The target is the CI repressor from Acetobacter.

Target sequence: MKTVHEIIAEMGGTRKAARLLSLPPSTVQSWKAKGRIPAERVLEIEAASGIDRACLRPDLFGDEQKVNEGIAA

Starting nanobody, numbered sequentially along the chain: EVQLVESGGGLVQAGGSLRLFCAASGFTIISALMAWLRQAPGKRREWVALIKSDGITDYADSVKDRFTISRDNAKNTVSLQMNSLKPEDTAIYFCARDDDDGNLLWGQGTQVTVSS

Co-folded model of the target and the binder:
Amino acid sequence: MKTVHEIIAEMGGTRKAARLLSLPPSTVQSWKAKGRIPAERVLEIEAASGIDRACLRPDLFGDEQKVNEGIAA
Amino acid sequence: EVQLVESGGGLVQAGGSLRLFCAASGFTIISALMAWLRQAPGKRREWVALIKSDGITDYADSVKDRFTISRDNAKNTVSLQMNSLKPEDTAIYFCARDDDDGNLLWGQGTQVTVSS
């Protein structure tokens, strides 16, 4: 499992990720602070980075058996 | 109370069609990504289709071109039109919501059984 921080680092850091997605850097920083990428952005991030959607949101696209914040991962 | 209630499931012959509905209460579906997931007996839950708040849709490869997700913002419902059904589509289908609160919520599901 990759953390949001690791995902953003893999994209080249906050400023580069924001540029790739045409978003303010503050928006990308908010994802890092929350520890969660909005499902609304997963398709764009997958396209821009090549990181599989199942890694970006395993609760929605992955093999997790239930929604959780403390059960799976 | 946020709730999602799925309906429209049933028994259908292979090649047939069904339309599922998801009634949402306690929130407005236009403000959230909505999705359908399914779970067949003995299998893990898998994503089927999604509709983003801006109306963009996407589908799992296994259902692409056969299933269509749509929503009715006035009725606060999401639907899944399922055409050309196959026995491997047999599963419990769940409607799900993702929002800025960070939790994926889903309902109790509706059974779809496709006989050969």

Nothing here is measured in a lab: every structure is a prediction, and each mutation's effect is judged from the computed interface.

The first candidate carries A35->Y in CDR1 and K52->L in CDR2. Predicted affinity decreases sharply. In the parent, A35 only grazes target L60, while K52 lies against target E40 and hydrogen-bonds to its backbone. The candidate cannot be placed reliably on the target, so the cause is uncertain, though tyrosine may be too bulky for position 35.

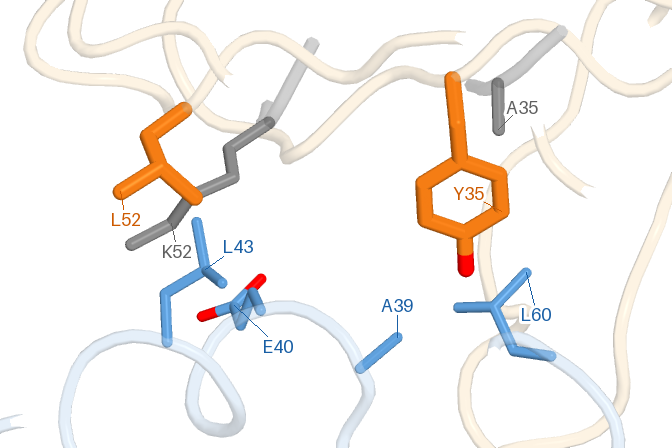
A35->Y and K52->L near target A39, E40, L43 and L60, with old side chains gray, new ones orange and target residues blue. Only one of the repeated predictions is pictured each time, with dashes for its possible hydrogen bonds; a bond that most other predictions lack is treated as absent in the text.

Next, L33->R in CDR1 with L104->I in CDR3 is predicted to be very damaging. The parent's L33 rests on target A39 and E40, and its L104 on target D59 and L60. No dependable binding mode emerges. Replacing a packed leucine with a charged arginine is a plausible cause, but the isoleucine could contribute.

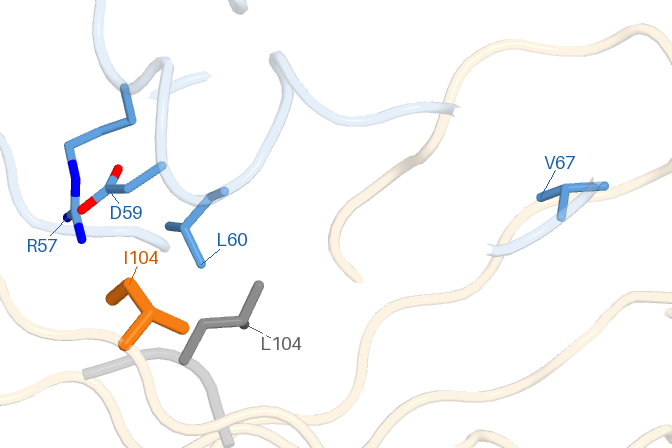
L104->I near target R57, D59, L60 and V67.

With L33->F and the CDR2 mutation L50->V, predicted affinity increases. F33 gives up a backbone hydrogen bond to target E40 but still touches A39 and E40 and now reaches L60, while the smaller V50 stays on target F61. In CDR3, D101 gains a salt bridge to target K34 and G102 a backbone hydrogen bond to target R57. Wider hydrophobic coverage may help, though neither mutation is tested alone. This candidate becomes the parent.

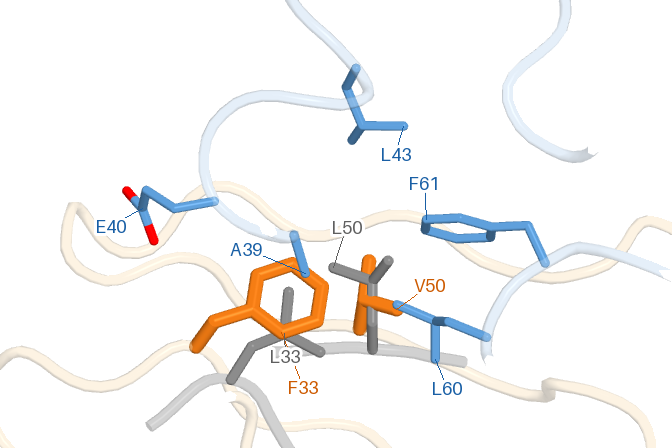
L33->F and L50->V with target A39, E40, L43, L60 and F61.

Pairing F33->K with D100->W in CDR3 brings a large decrease in predicted affinity. The ring that touches target A39, E40 and L60 is removed, and tryptophan replaces an aspartate that only brushes target K34. Without a trustworthy model of the complex, lost hydrophobic packing remains only a possible explanation.

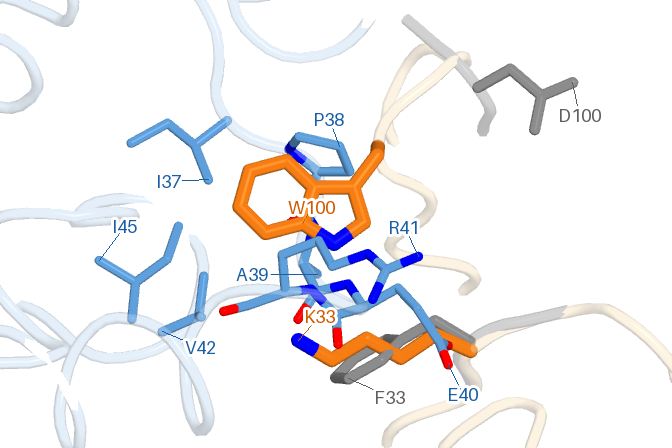
F33->K and D100->W, laid onto the parent's pose, near target I37 through V42 and I45.

F33->M and the CDR2 mutation S53->N are predicted to be tolerated, and the parent is kept. Methionine holds target A39 and E40 but not L60, and N53 loses serine's hydrogen bonds to target E40. A new hydrogen bond from binder N103 to target R36 may offset these losses.

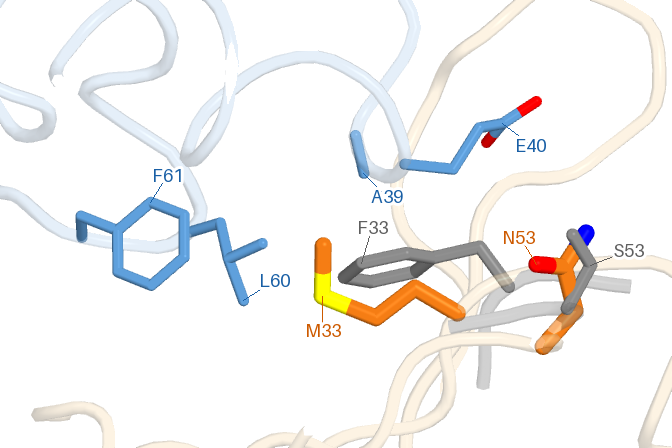
F33->M and S53->N with target A39, E40, L60 and F61.

When F33->K accompanies D58->V in CDR2, predicted affinity decreases steeply. The nanobody docks differently, with K33 forming a salt bridge to target E40 in place of phenylalanine's packing. V58 also lies against E40, and aspartate's salt bridge to target R53 is gone. The new charge pair apparently cannot replace what is lost.

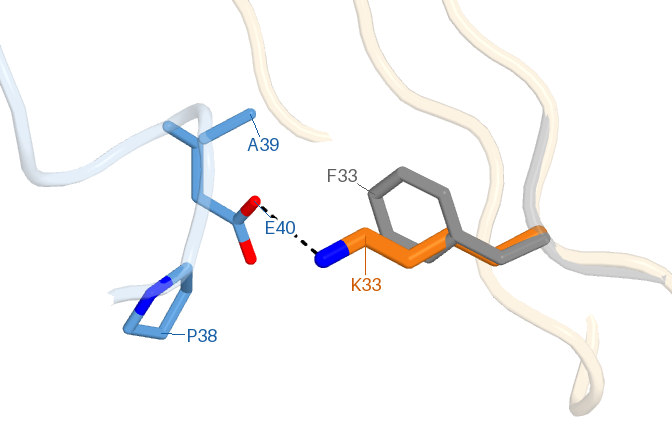
F33->K near target P38, A39 and E40, with the parent laid onto the new pose.

The combination of F33->L and L104->E is predicted to be severely damaging. Both positions lose contact with target L60. E104 forms a salt bridge with target R57 but also sits near the negative D59, so repulsion and reduced hydrophobic packing may outweigh the bridge.

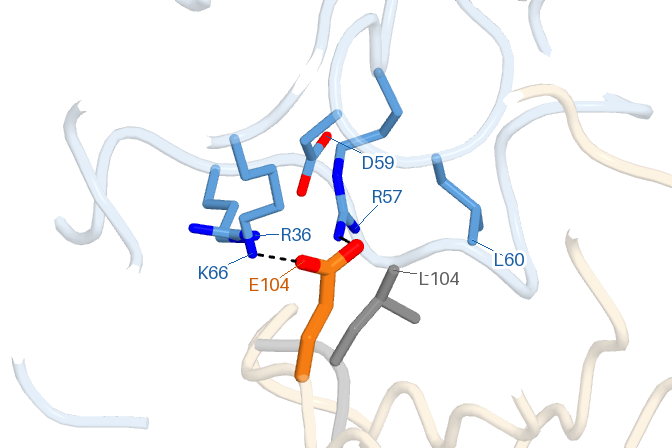
L104->E among target R36, R57, D59, L60 and K66.

F33->L together with D98->L in CDR3 greatly decreases predicted affinity. The parent's D98 hydrogen-bonds to the backbone of target A39 and forms a salt bridge with target R57. Leucine can do neither and meets target F61 in a shifted pose, where L33 retains only target A39. This suggests that the aspartate helps position the nanobody.

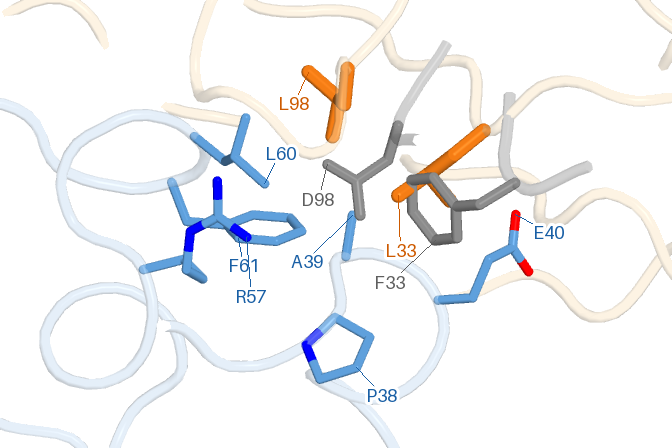
F33->L and D98->L with target P38, A39, E40, R57, L60 and F61.

Predicted affinity is essentially unchanged by V50->L and the CDR3 mutation N103->L, so neither is carried forward. L50 adds target L43 to its contact with F61, but binder F33 slips off target E40, perhaps an even trade. Position 103 stays peripheral, skimming target R36 instead of R57.

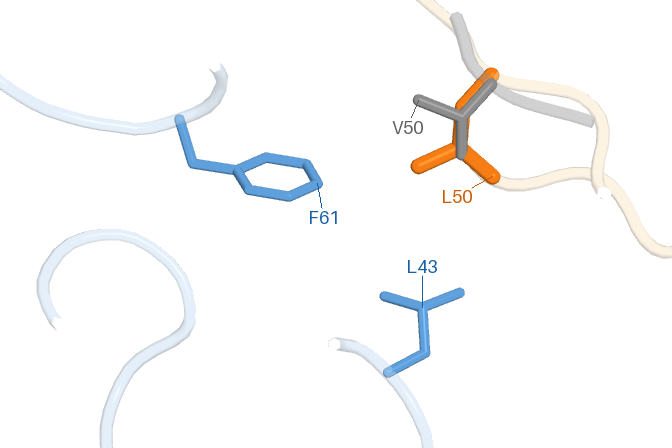
V50->L beside target L43 and F61.

Two CDR3 mutations, G102->E and N103->E, are predicted to be tolerated without benefit, and the parent stays. As the pose shifts, position 102 keeps its backbone hydrogen bond to target R36 and loses the one to R57. Neither glutamate forms a salt bridge with these arginines, although binder D98 gains one with R36.

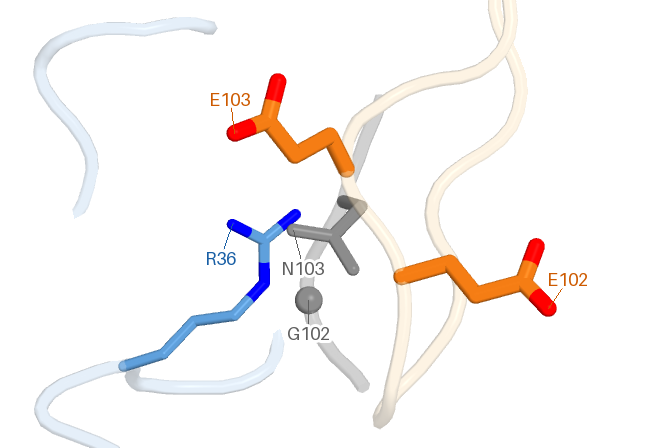
G102->E and N103->E near target R36, with the parent laid onto the new pose.

With D54->A in CDR2 and L104->K, predicted affinity decreases. Alanine removes a negative charge from beside target E40, which should be welcome. K104, however, leaves target L60 and, while pairing with target D59, approaches the positive R57. This mirrors glutamate at the same position: either charge finds both a partner and a repelling neighbor, which may be why leucine suits the site.

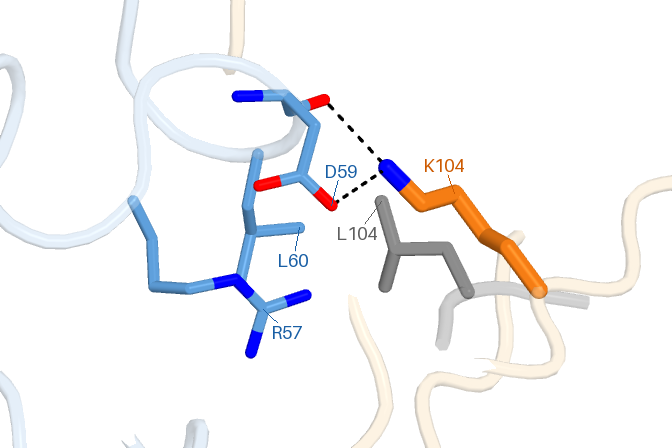
L104->K with target R57, D59 and L60.

A35->I plus K52->Y is predicted to be damaging. Both larger side chains add contacts, I35 with target L60 and F61, and Y52 with target L43. Yet the nanobody shifts, separating its F33 from target E40 and its L104 from target D59. The added bulk may displace existing packing.

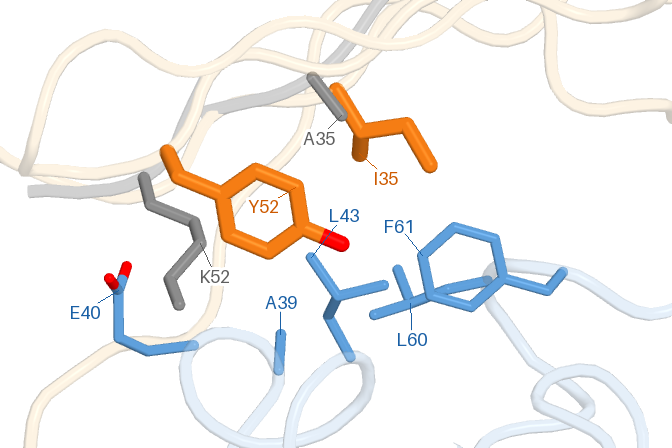
A35->I and K52->Y with target A39, E40, L43, L60 and F61.

S53->G plus G102->Y is predicted to be advantageous. G53 loses serine's side-chain hydrogen bond to target E40 but keeps the backbone one. Y102 preserves the backbone bonds to target R36 and R57 and lays its ring against target W31, K34, R36, I37 and P38, a surface glycine cannot cover. That packing is the likelier source of the gain, and binder D100 also acquires a backbone hydrogen bond to target K34. Both mutations enter the parent.

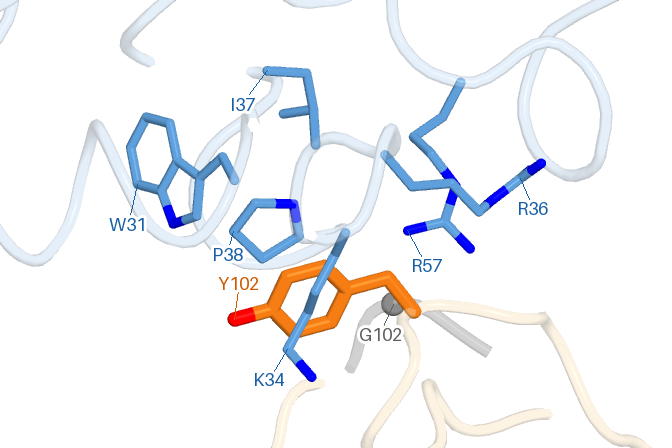
G102->Y with target W31, K34, R36, I37, P38 and R57.

Introducing I30->R in CDR1 and K52->L increases predicted affinity, and this candidate becomes the parent. Position 30 has no stable target contact before or after. L52 exchanges lysine's contact with target E40 and salt bridge to E44 for hydrophobic packing against target L43. That exchange may be favorable, though an indirect effect of R30 cannot be excluded. It also casts suspicion on A35->Y in the first candidate, albeit in a different parent.

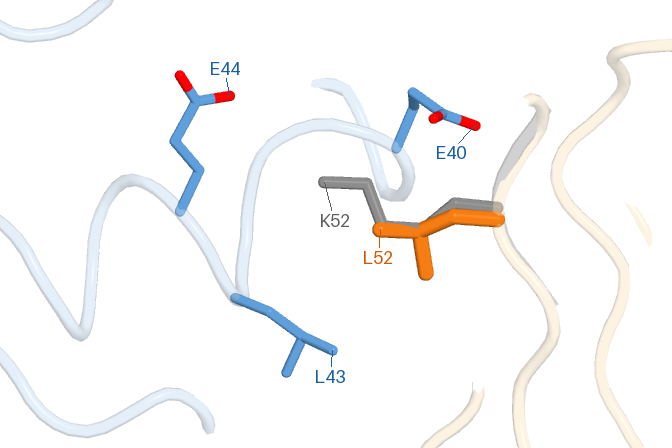
K52->L beside target E40, L43 and E44.

V50->I with L52->G decreases predicted affinity. I50 reaches target L43 as well as F61, but G52 has no side chain to set against L43 and scarcely meets target E40. Touching L43 from position 50 seems not to make up for the missing leucine, and glycine may also loosen CDR2.

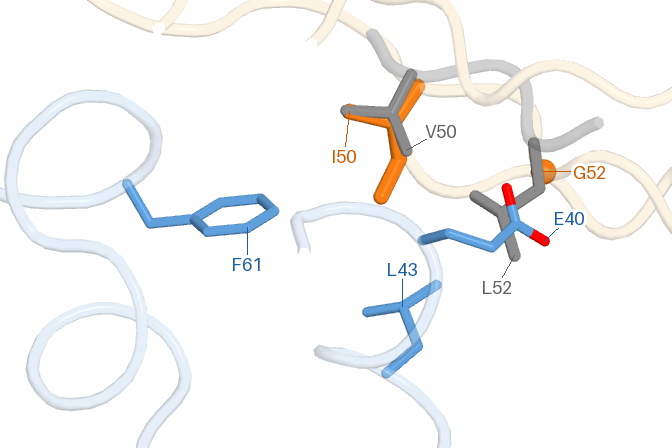
V50->I and L52->G with target E40, L43 and F61.

The reversions F33->L and Y102->G are predicted to be damaging. L33 regains its backbone hydrogen bond to target E40 but loses L60. G102 keeps the backbone bond to target R57 while giving up all the packing around target W31 and P38, and binder D101 loses its salt bridge to target K34. Either missing ring could account for the decrease.

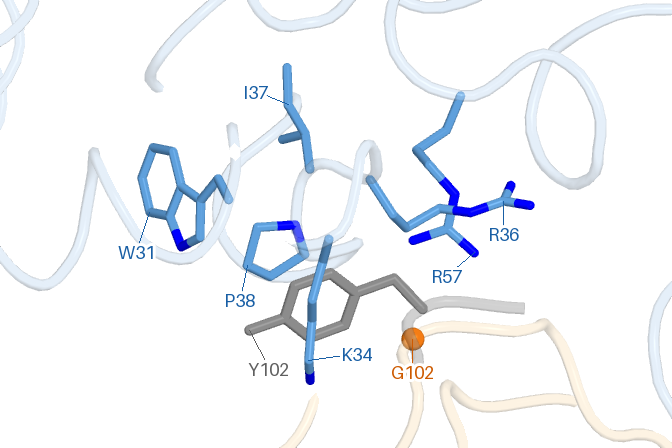
Y102->G with target W31, K34, R36, I37, P38 and R57.

For L52->Y combined with Y102->N, predicted affinity decreases. Y52 keeps target L43 and adds E40. N102 hydrogen-bonds to target R36 and R57 and still lies against R36, I37 and P38, but falls short of W31 and K34, and binder D101 again loses its salt bridge. Extra hydrogen bonds may not replace the ring's reach, although tyrosine at 52 could share the blame, since both candidates carrying it fare worse.

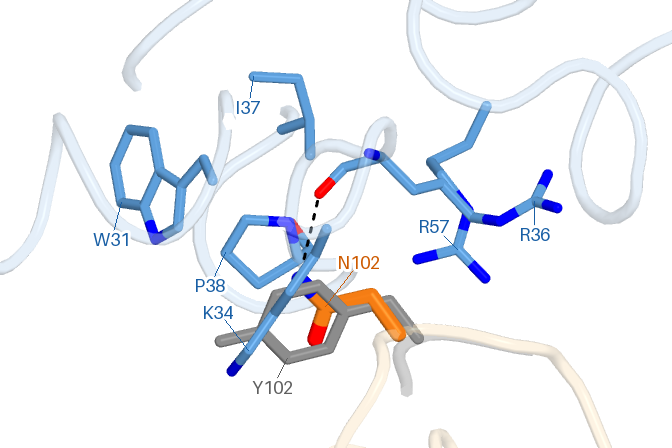
Y102->N with target W31, K34, R36, I37, P38 and R57.

The best design overall carries I30->R, L33->F, L50->V, K52->L, S53->G and G102->Y. Its predicted affinity is far above that of the starting nanobody, and its interface is modelled with moderate confidence.

Final sequence: EVQLVESGGGLVQAGGSLRLFCAASGFTIRSAFMAWLRQAPGKRREWVAVILGDGITDYADSVKDRFTISRDNAKNTVSLQMNSLKPEDTAIYFCARDDDDYNLLWGQGTQVTVSS

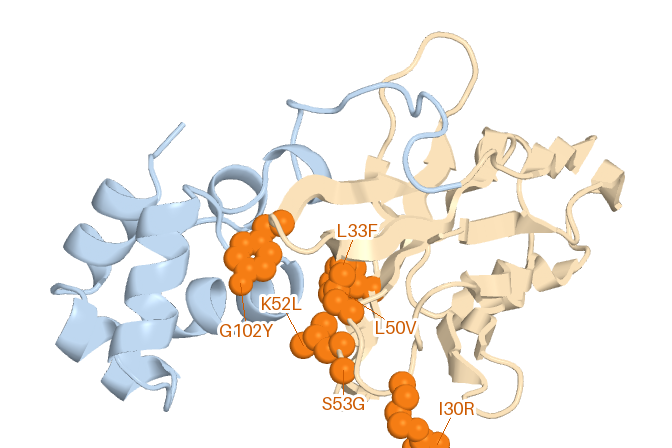
The final complex, with the target pale blue, the binder pale orange and side chains that differ from the start as orange spheres.

The predictions favor a binder that covers the target's A39, L43, L60 and F61 with fitted hydrophobic side chains: F33, framework W47, valine or leucine at 50, L52 and L104. They also favor an aromatic residue at binder position 102, spanning target W31, K34 and R36 through P38. Around this packing, binder acids meet target bases, with D58 pairing with R53, D98 with R57 and D101 with K34, while binder R44 pairs with target D63. Binder position 53 can hold target E40 through its backbone alone, and 103 appears permissive.

Because the mutations come in pairs, these preferences for single positions are inferences. With that limit, the predictions argue against a positive charge at binder position 33, either charge at 104, bulky residues at 35, glycine or tyrosine at 52, hydrophobic replacements for D58 or D98, and removal of the ring at 102.